The target was a bacterial histidine phosphatase family protein.

Target sequence: MTDTNTQNRTWYFVRHGETDWNAEKRMQGQWESNLNENGKGHADVNGRWLATLPIEHIWASPQIRVRQTAEIISKHVPLAANPNFDDRLKEWSSGDWSGMLYADIAKERPDEWAKWVEDRYNYRPPNGENFVDLEVRADSFFKDASKVNAETVAVLAHGFIIRVMVSRLAGLSQADVLAVKQTNDTVIRVRQSDGETIIDHFVGGIGPHAGLPLGEQGAA

Starting minibinder sequence: SEAERDANDDDFIITALLAVALIAKRRGLQGLDAAEVAGAFTGDDFAVIDRYLHKHVPGADSRRRHLRFLRRERDQYNHHGPHFHSAFNFN

The two are predicted to dock like this:
């Protein structure tokens, strides 16, 4: 496809470090939990690697686990001490599932879980969001972000919102979005140059690995 | 190990629990916890899970990993019984 869009920008989408609730397999969404010791390590490794990059602007989710990640990164990347916080970068809202262990949701709310099994992209937990809702706030964010004059930028955020943001830049299928596998030290890079969009990723500062992080099949 | 990495991967566990929930619904086992459901899996259940994974998980290696993980959970549950500390549950 020959796209004549001449906007040149490199995006680094940085997932927050591991939290206590990640380790417990407990649904966070827009509820808050703290980085654990592993998570502080993830943030530090990414901070050291990000320091090698010519990052000119940083947006961040205002949620505590991202603020804690940014604070640790700022020891290596001073710009991260005062990122542009944006509510549109918050994680997927898990609604009534918030704070529950994954296994307890499946056991206590089996009809809701089954509906999610049937349509992971479009199902909304009660009082929560689906991925289409994330597309709406991601598109709104990108419209404003396009007004910022910077070639290399970073977005510090969360697993589900990052998948959707990458999808909106690269035109991914719903199946590709659902297949993404991110560890808490994964950074996805999206390079927009001369109408082309290229995706690769880094794990613990090691890469680039071609394409989306899709686990063993996605590794290149 | 692969088992430890899989058990600590949130997206992997979420997907595995979706497969367990499918079988629980299909067989009327919704009252059981995930480890108990996995312990009851039959060959026919794995065929159903494989079809589900093909519909929702595009990577062949990822699908094979999920099947291996679920077989391991079944085998561990049946070997150690109800005291087995399952990757699905710490309670």
């Amino acid at each position: 496809m020959t796209d004549t869009n001449t906007q040149n920008r490199t995006w680094y989408f940085v997932r927050h470090g591991e939290t206590d609730w990640n380790a417990e397999k407990r649904m966070q969404g827009q509820w808050e939990s703290n980085l654990n010791e592993n998570g502080k390590g993830h943030a530090d490794v990414n901070g050291r690697w990000l320091a090698t990059l010519p990052i000119e602007h940083i947006w961040a989710s205002p949620q505590i686990r991202v603020r804690q990640t940014a604070e640790i990164i700022s020891k290596h990347v001073p710009l991260a001490a005062n990122p542009n916080f944006d509510d549109r970068l918050k994680e997927w809202s898990s609604g009534d599932w918030s704070g529950m262990l994954y296994a307890d949701i499946a056991k206590e709310r089996p009809d809701e879980w089954a509906k999610w099994v049937e349509d992971r992209y479009n199902y909304r937990p009660p009082n929560g969001e689906n991925f289409v809702d994330l597309e709406v706030r991601a598109d709104s964010f990108f419209k404003d972000a396009s007004k910022v004059n910077a070639e290399t930028v970073a977005v510090l955020a969360h697993g589900f919102i990052i998948r959707v943001m990458v999808s909106r830049l690269a035109g991914l299928s719903q199946a590709d979005v659902l297949a993404v596998k991110q560890t808490n030290d994964t950074v996805i890079r999206v390079r927009q140059s001369d109408g082309e969009t290229i995706i690769d990723h880094f794990v613990g500062g090691i890469g680039p690995h071609a394409g989306l992080p899709l686990g063993e099949q996605g590794a290149a | 190990s692969e088992a430890e990495r899989d058990a600590n991967d949130d997206d992997f566990i979420i997907t595995a629990l979706l497969a367990v929930a499918l079988i629980a619904k299909r067989r009327g086992l919704q009252g059981l916890d995930a480890a108990e459901v996995a312990g009851a899996f039959t060959g026919d259940d794995f065929a159903v899970i494989d079809r589900y994974l093909h519909k929702h998980v595009p990577g062949a290696d990822s699908r094979r990993r999920h099947l291996r993980f679920l077989r391991r959970e079944r085998d561990q549950y049946n070997h150690h019984g109800p005291h087995f500390h399952s990757a699905f549950n710490f309670n």

All structures and effects on binding were computed by a structure prediction model, so they are presumably fair guesses but not measurements.

The D61Q variant, set against the starting design, was predicted to be a stronger binder of the target. In helix 5 of the binder, D61 had rested against target Q217, whereas the glutamine only grazed target E216. Elsewhere, binder N8 lost its backbone hydrogen bond to target K25, and binder L17 lost its packing against target W113. The change removed a negative charge near a target glutamate, but the contacts gave no clear explanation for the gain. D61Q was carried forward into the parent sequence, the best design so far and the basis for the next comparison.

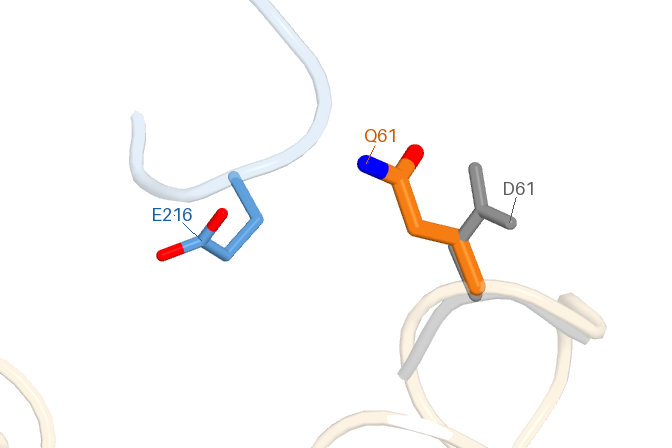
D61Q beside target E216, with the old binder laid onto the new pose, the old side chain in gray, the new one in orange and the target in blue. Throughout, dashed lines are the polar contacts of just the one model drawn; some don't hold up in repeat predictions, and the text doesn't count them.

With A21P present, the binder's modelled hold on the target loosened greatly. A21, in binder helix 2, had lightly touched target A106 and P110, and with proline there the binder could not be placed on the target with confidence. Proline lacks the amide hydrogen that a helix needs for its backbone hydrogen bonds, so it probably distorted the helix that supplied much of the interface. Alanine was retained.

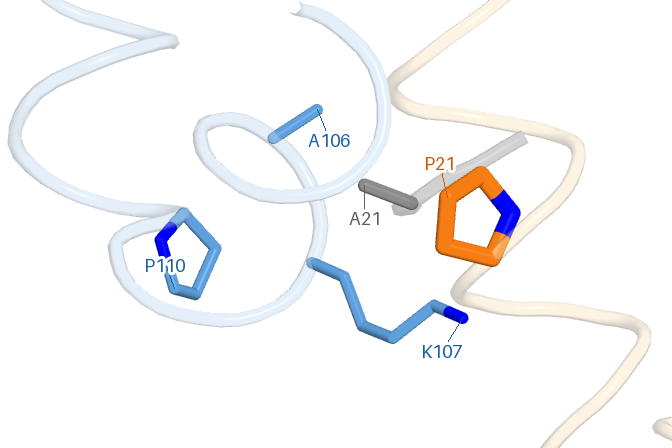
A21P, shown with target A106, K107 and P110.

G31D was predicted to render the binder far less potent at binding the target than the parent sequence. At this binder loop position, glycine and aspartate alike made only marginal contact with target K107, so the new acid gained no salt bridge to the lysine. Binder R65 also lost its salt bridge with target E216. The loop may have needed a backbone shape that glycine adopts more easily than other residues. The change was dropped.

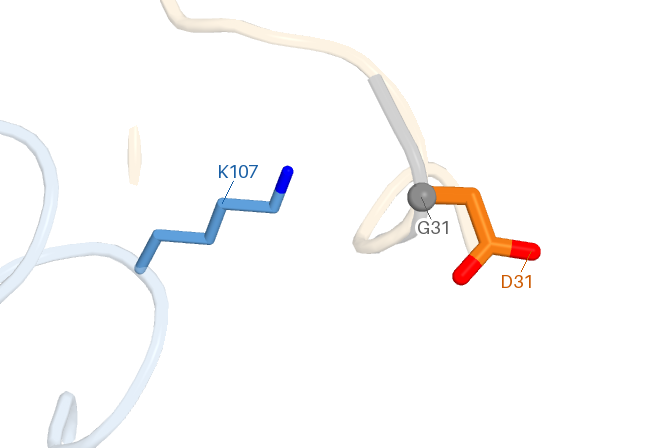
G31D, shown with target K107.

Predicted affinity for the Q61K variant went down. The glutamine in binder helix 5 had brushed target E216, while the lysine found no stable partner on the target, despite carrying a charge complementary to that glutamate. The loss of so faint a contact did not readily explain the decline. Q61 stayed in the parent sequence.

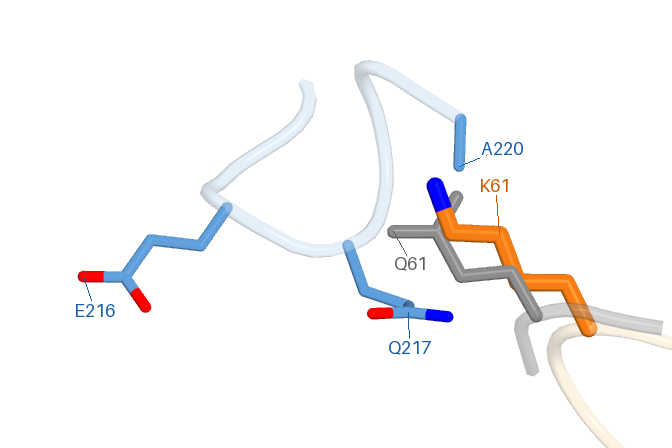
Q61K, with target E216, Q217 and A220.

The L32A variant was, by prediction, a much weaker binder than the parent sequence. L32, in a binder loop, had only just reached target K107, and alanine made no lasting contact. The binder also shifted on the target. Its D10 gained a salt bridge with target R15 and a hydrogen bond to target N22, and its L18 met target R120. In exchange, it lost the D11 salt bridge with target R120, the I14 backbone hydrogen bond to target W113 and the L18 contact with target A114.

Such a broad rearrangement suggested that the bulk of L32 supported the binder's own structure and, through it, the way helix 2 met the target. Leucine was kept.

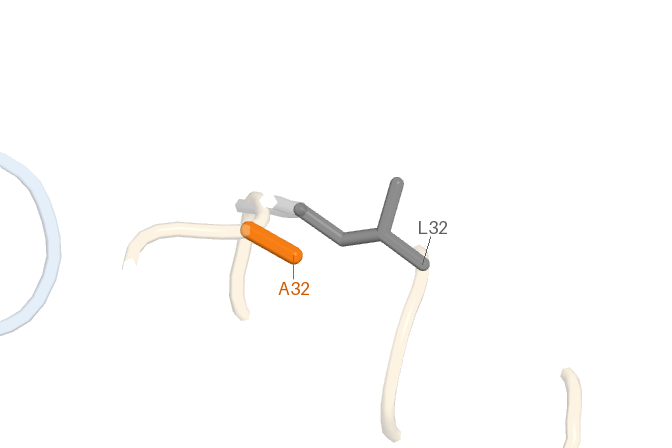
L32A, with the old binder superimposed on the new pose and no target residue near enough to be drawn.

The L18M variant, compared with the parent sequence, was computed to be a far weaker binder of the target. L18, in binder helix 2, had packed against target W113, A114 and V117. The longer methionine lay against target W113, W116, V117 and R120, and the pose moved. Binder Q61 came to rest on target E216, but the salt bridges from binder D9 to target K181 and from binder D11 to target R120 disappeared, as did the backbone hydrogen bond between binder I14 and target W113. Accommodating methionine seemed to cost the helix its nearby polar contacts, and the change was not kept.

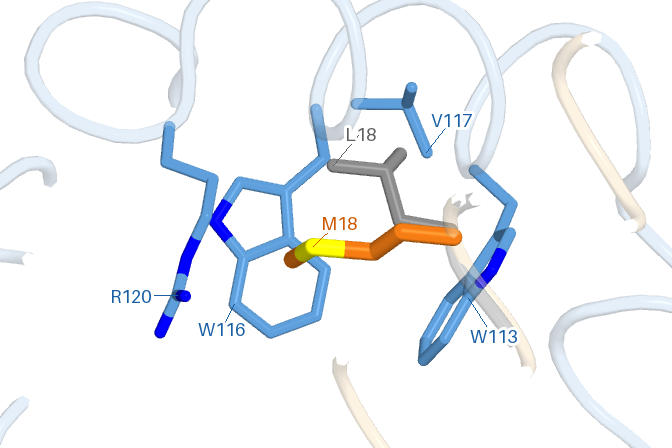
L18M among target W113, W116, V117 and R120, with the old binder laid onto the new pose.

Once I13S was present, the binder's predicted hold on the target loosened sharply. I13, in binder helix 2, had made only glancing contact with target K25, yet the serine variant yielded no reliable bound arrangement. A small polar side chain in place of a branched hydrophobic one may have weakened the packing that held this helix in position. The parent sequence was unchanged.

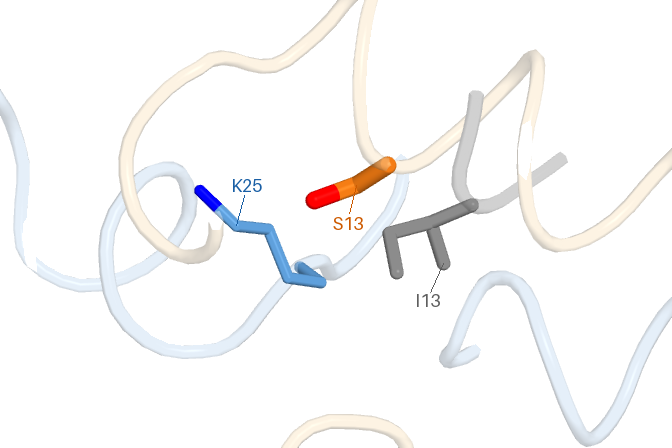
I13S, shown with target K25.

H56V was predicted to make the binder more potent at binding the target than the parent sequence. In binder helix 4, histidine had lain against target E118 alone, while valine packed against both V117 and E118. Binder R5 also gained packing and a salt bridge with target E216, replacing the bridge from binder R65. A compact nonpolar side chain plausibly suited target V117 better than the polar imidazole ring did, although the new R5 contacts may have contributed. H56V joined D61Q in the parent sequence.

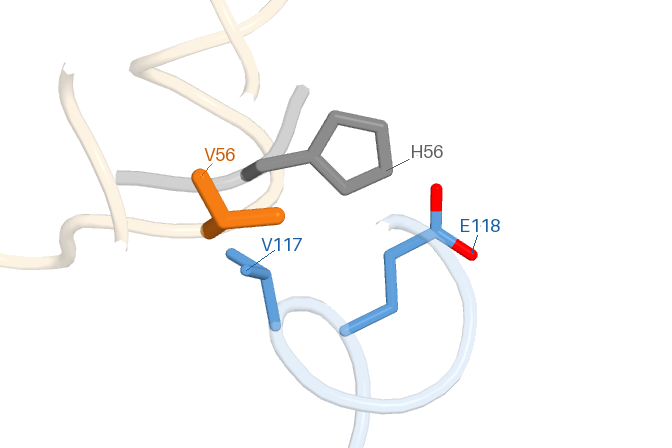
H56V, with target V117 and E118.

Predicted affinity for the D33S variant fell. Both side chains at this binder loop position sat at the edge of contact with target K107, and the only contact gained was packing of binder Y52 against target E118. These contacts did not account for the decline. Aspartate may have steadied the loop or offered a longer-range attraction to the lysine, and it was retained.

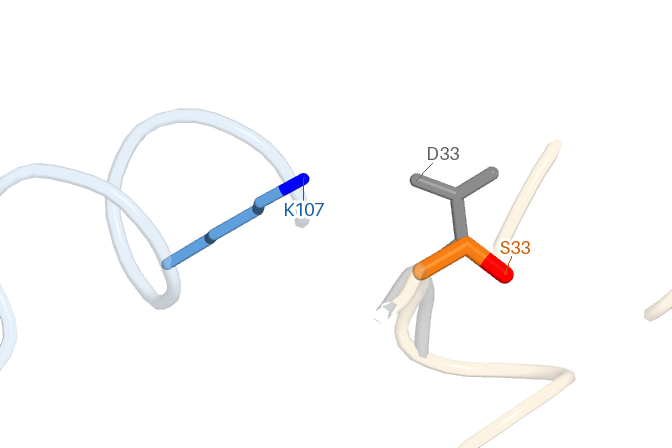
D33S, shown with target K107.

The Q61D variant was about the same as the parent sequence in predicted binding. Neither residue held a steady contact with the target from binder helix 5. Binder R65 gained packing and a salt bridge with target E216, binder R5 stopped packing on that glutamate, and binder Y52 settled against target E118. Restoring the starting aspartate thus had no evident cost with V56 present, which suggested that the earlier advantage of glutamine depended on the surrounding sequence. Q61 remained.

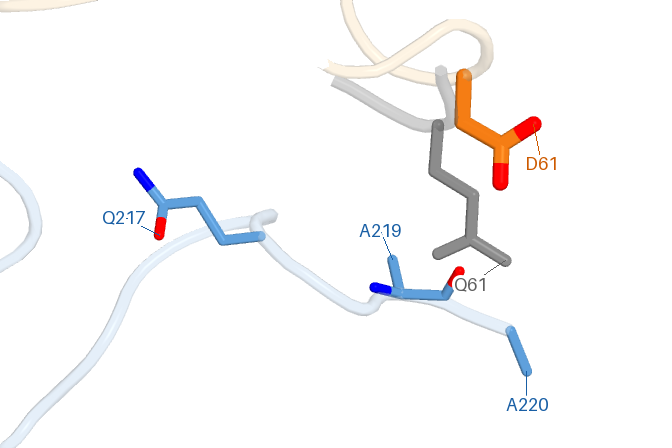
Q61D, with target Q217, A219 and A220.

The F12D variant, set against the parent sequence, was predicted to be a far weaker binder. Neither phenylalanine nor aspartate at this position in binder helix 2 engaged the target consistently, but contacts changed elsewhere. Binder I13, L17 and Y52 gained packing against target K25, A106 and E118, respectively. Binder R5 lost its packing and salt bridge with target E216, and binder A7 lost its backbone hydrogen bond to target K25. The aromatic ring probably served the binder's own fold, and another acid directly after binder D9, D10 and D11 may have added repulsion. The change was discarded.

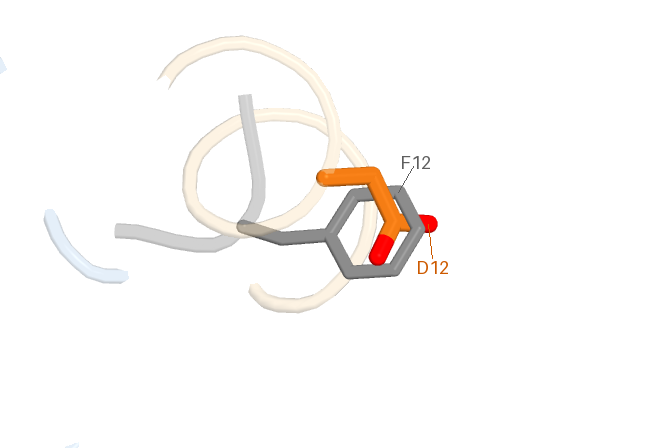
F12D, with no target residue close enough to be drawn.

With Y52R in place, the binder's modelled hold on the target stayed much the same. The tyrosine in binder helix 4 had formed a hydrogen bond to target E118, and arginine made a salt bridge with the same residue. The backbone hydrogen bond between binder A7 and target K25 was lost. One polar partner for the glutamate apparently served about as well as the other, and Y52 was kept.

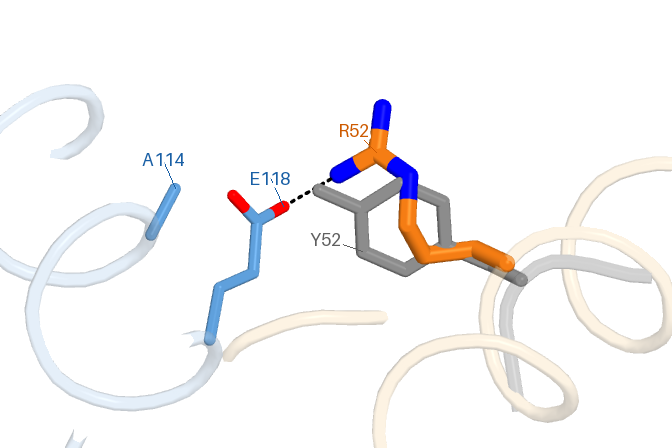
Y52R, with target A114 and E118.

A7G was expected to leave the binder less potent at binding the target than the parent sequence. A7, in binder helix 1, had made a backbone hydrogen bond to target K25, which glycine merely skimmed. That bond had also vanished with Y52R at no apparent cost, so its loss was unlikely to be the whole cause. The flexibility of glycine may also have frayed the helix. Alanine stayed.

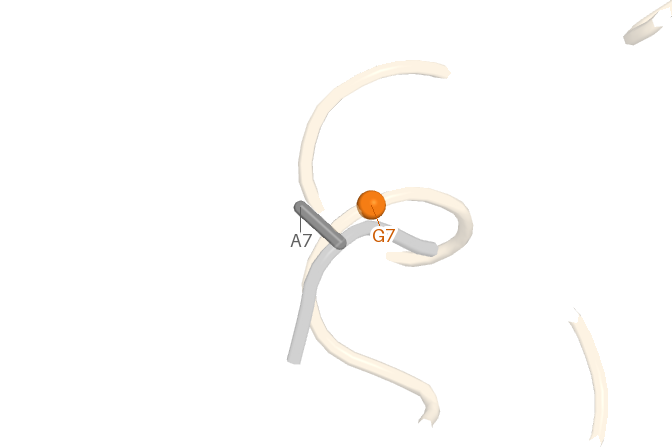
A7G, with no target residue within drawing range.

Predicted affinity for the Q61H variant stayed about the same. Like the glutamine it replaced in binder helix 5, histidine had no persistent contact with the target. This was consistent with a peripheral site that accepted several polar side chains, though lysine had fared worse. The change was not carried forward.

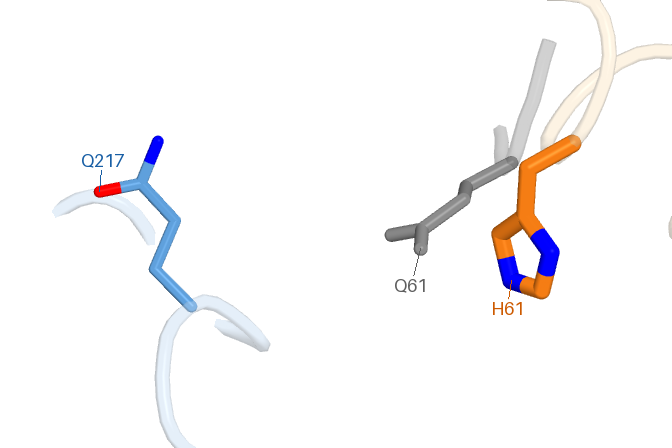
Q61H, shown with target Q217.

The A21S variant was essentially no different from the parent sequence in computed binding. Serine kept the light contact that alanine had made from binder helix 2 to target A106 and P110, and binder Y52 gained packing against target E118. Taken with A21P, this suggested that the site tolerated a small polar group as long as the helical backbone was preserved. A21 was retained.

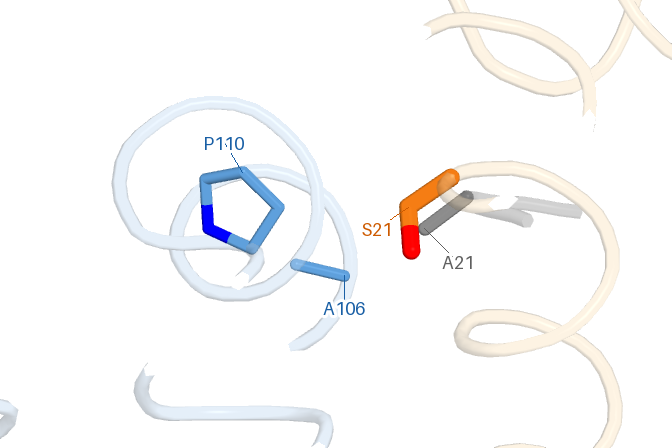
A21S, with target A106 and P110.

The L32Y variant, set beside the parent sequence, was predicted to be a roughly equivalent binder. From the binder loop, tyrosine packed against target K107, which leucine had hardly reached. Binder Y52 gained packing on target E118, while binder A7 lost its backbone hydrogen bond to target K25 and binder D11 its salt bridge with target R163. Since tyrosine was tolerated and alanine was not, the position seemed to need a bulky, largely hydrophobic side chain. The parent sequence kept L32.

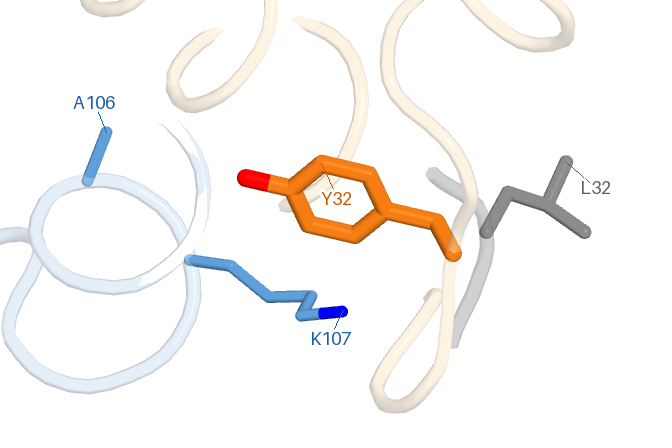
L32Y, with target A106 and K107.

When L18A was present, the binder's predicted hold on the target tightened. Leucine in binder helix 2 had contacted target W113, A114 and V117, whereas alanine packed against V117 alone. Binder R5 also lost its packing on target E216, and binder Y52 its hydrogen bond to target E118, so added contacts could not explain the gain. Given the poor showing of methionine, space here was probably tight, and a small side chain may have let the helix sit more comfortably against the target. L18A entered the parent sequence.

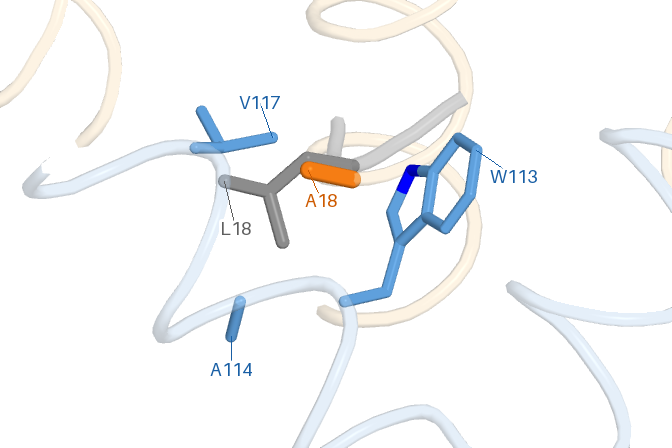
L18A, with target W113, A114 and V117.

I13D was predicted to render the binder much less potent at binding the target than the parent sequence. Aspartate in binder helix 2 formed a salt bridge with target K25, which isoleucine had only grazed, but the neighbouring binder I14 lost its packing against target R120. Both serine and aspartate had now fared badly here, pointing to a need for hydrophobic bulk that a new charge pair could not meet. I13 was kept.

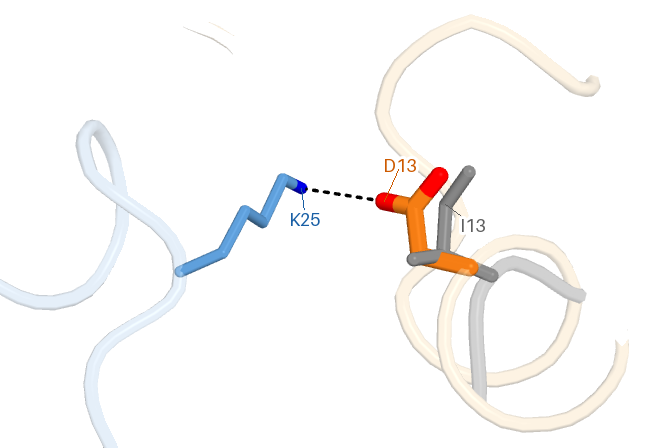
I13D, shown with target K25.

The best design overall carried L18A, H56V and D61Q, and was predicted to bind far better than the starting design, with a confidently modelled interface.

Final sequence: SEAERDANDDDFIITALAAVALIAKRRGLQGLDAAEVAGAFTGDDFAVIDRYLHKVVPGAQSRRRHLRFLRRERDQYNHHGPHFHSAFNFN

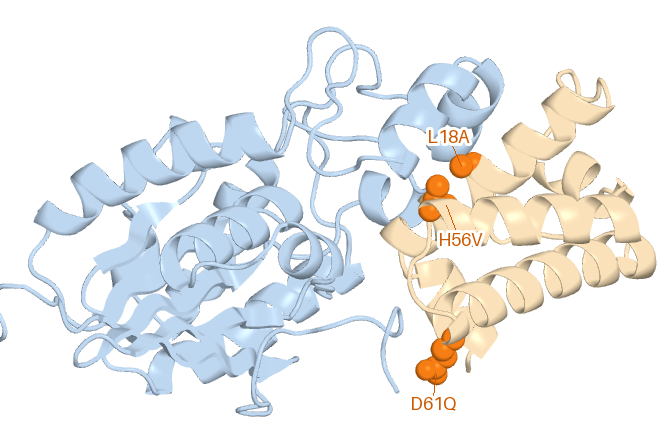
The whole final complex, with the target in pale blue, the binder in pale orange and the side chains that differ from the start as orange spheres.

The predictions favored an interface built around binder helix 2, with acidic side chains at its start and hydrophobic ones along its face. Binder D9, just before the helix, paired with target K181, binder D10 with target K25 and Y102, and binder D11 with target R120, R163 and K181. Binder I14 packed against target Y102, W113, W116 and R120, and binder L17 against target Y102, A103 and W113. Around them, binder R5, K25 and K55 formed salt bridges with target E216, D111 and E118, respectively. None of these binder positions was varied, so their importance was inferred from contacts alone.

Among the binder positions tested, the predictions favored compact nonpolar residues facing target V117, namely alanine at 18 and valine at 56. They also favored alanine at 7 and glycine at 31, which made backbone hydrogen bonds to target K25 and K107, and aspartate at 33. Alanine or serine suited position 21, tyrosine or arginine suited 52, and glutamine at 61 was matched by histidine or aspartate once V56 was present. The changes to avoid were proline at 21, methionine at 18, lysine at 61, glycine at 7, aspartate at 31 and serine at 33, along with any loss of hydrophobic bulk at 12, 13 or 32, where side chains that scarcely met the target still mattered greatly to predicted binding.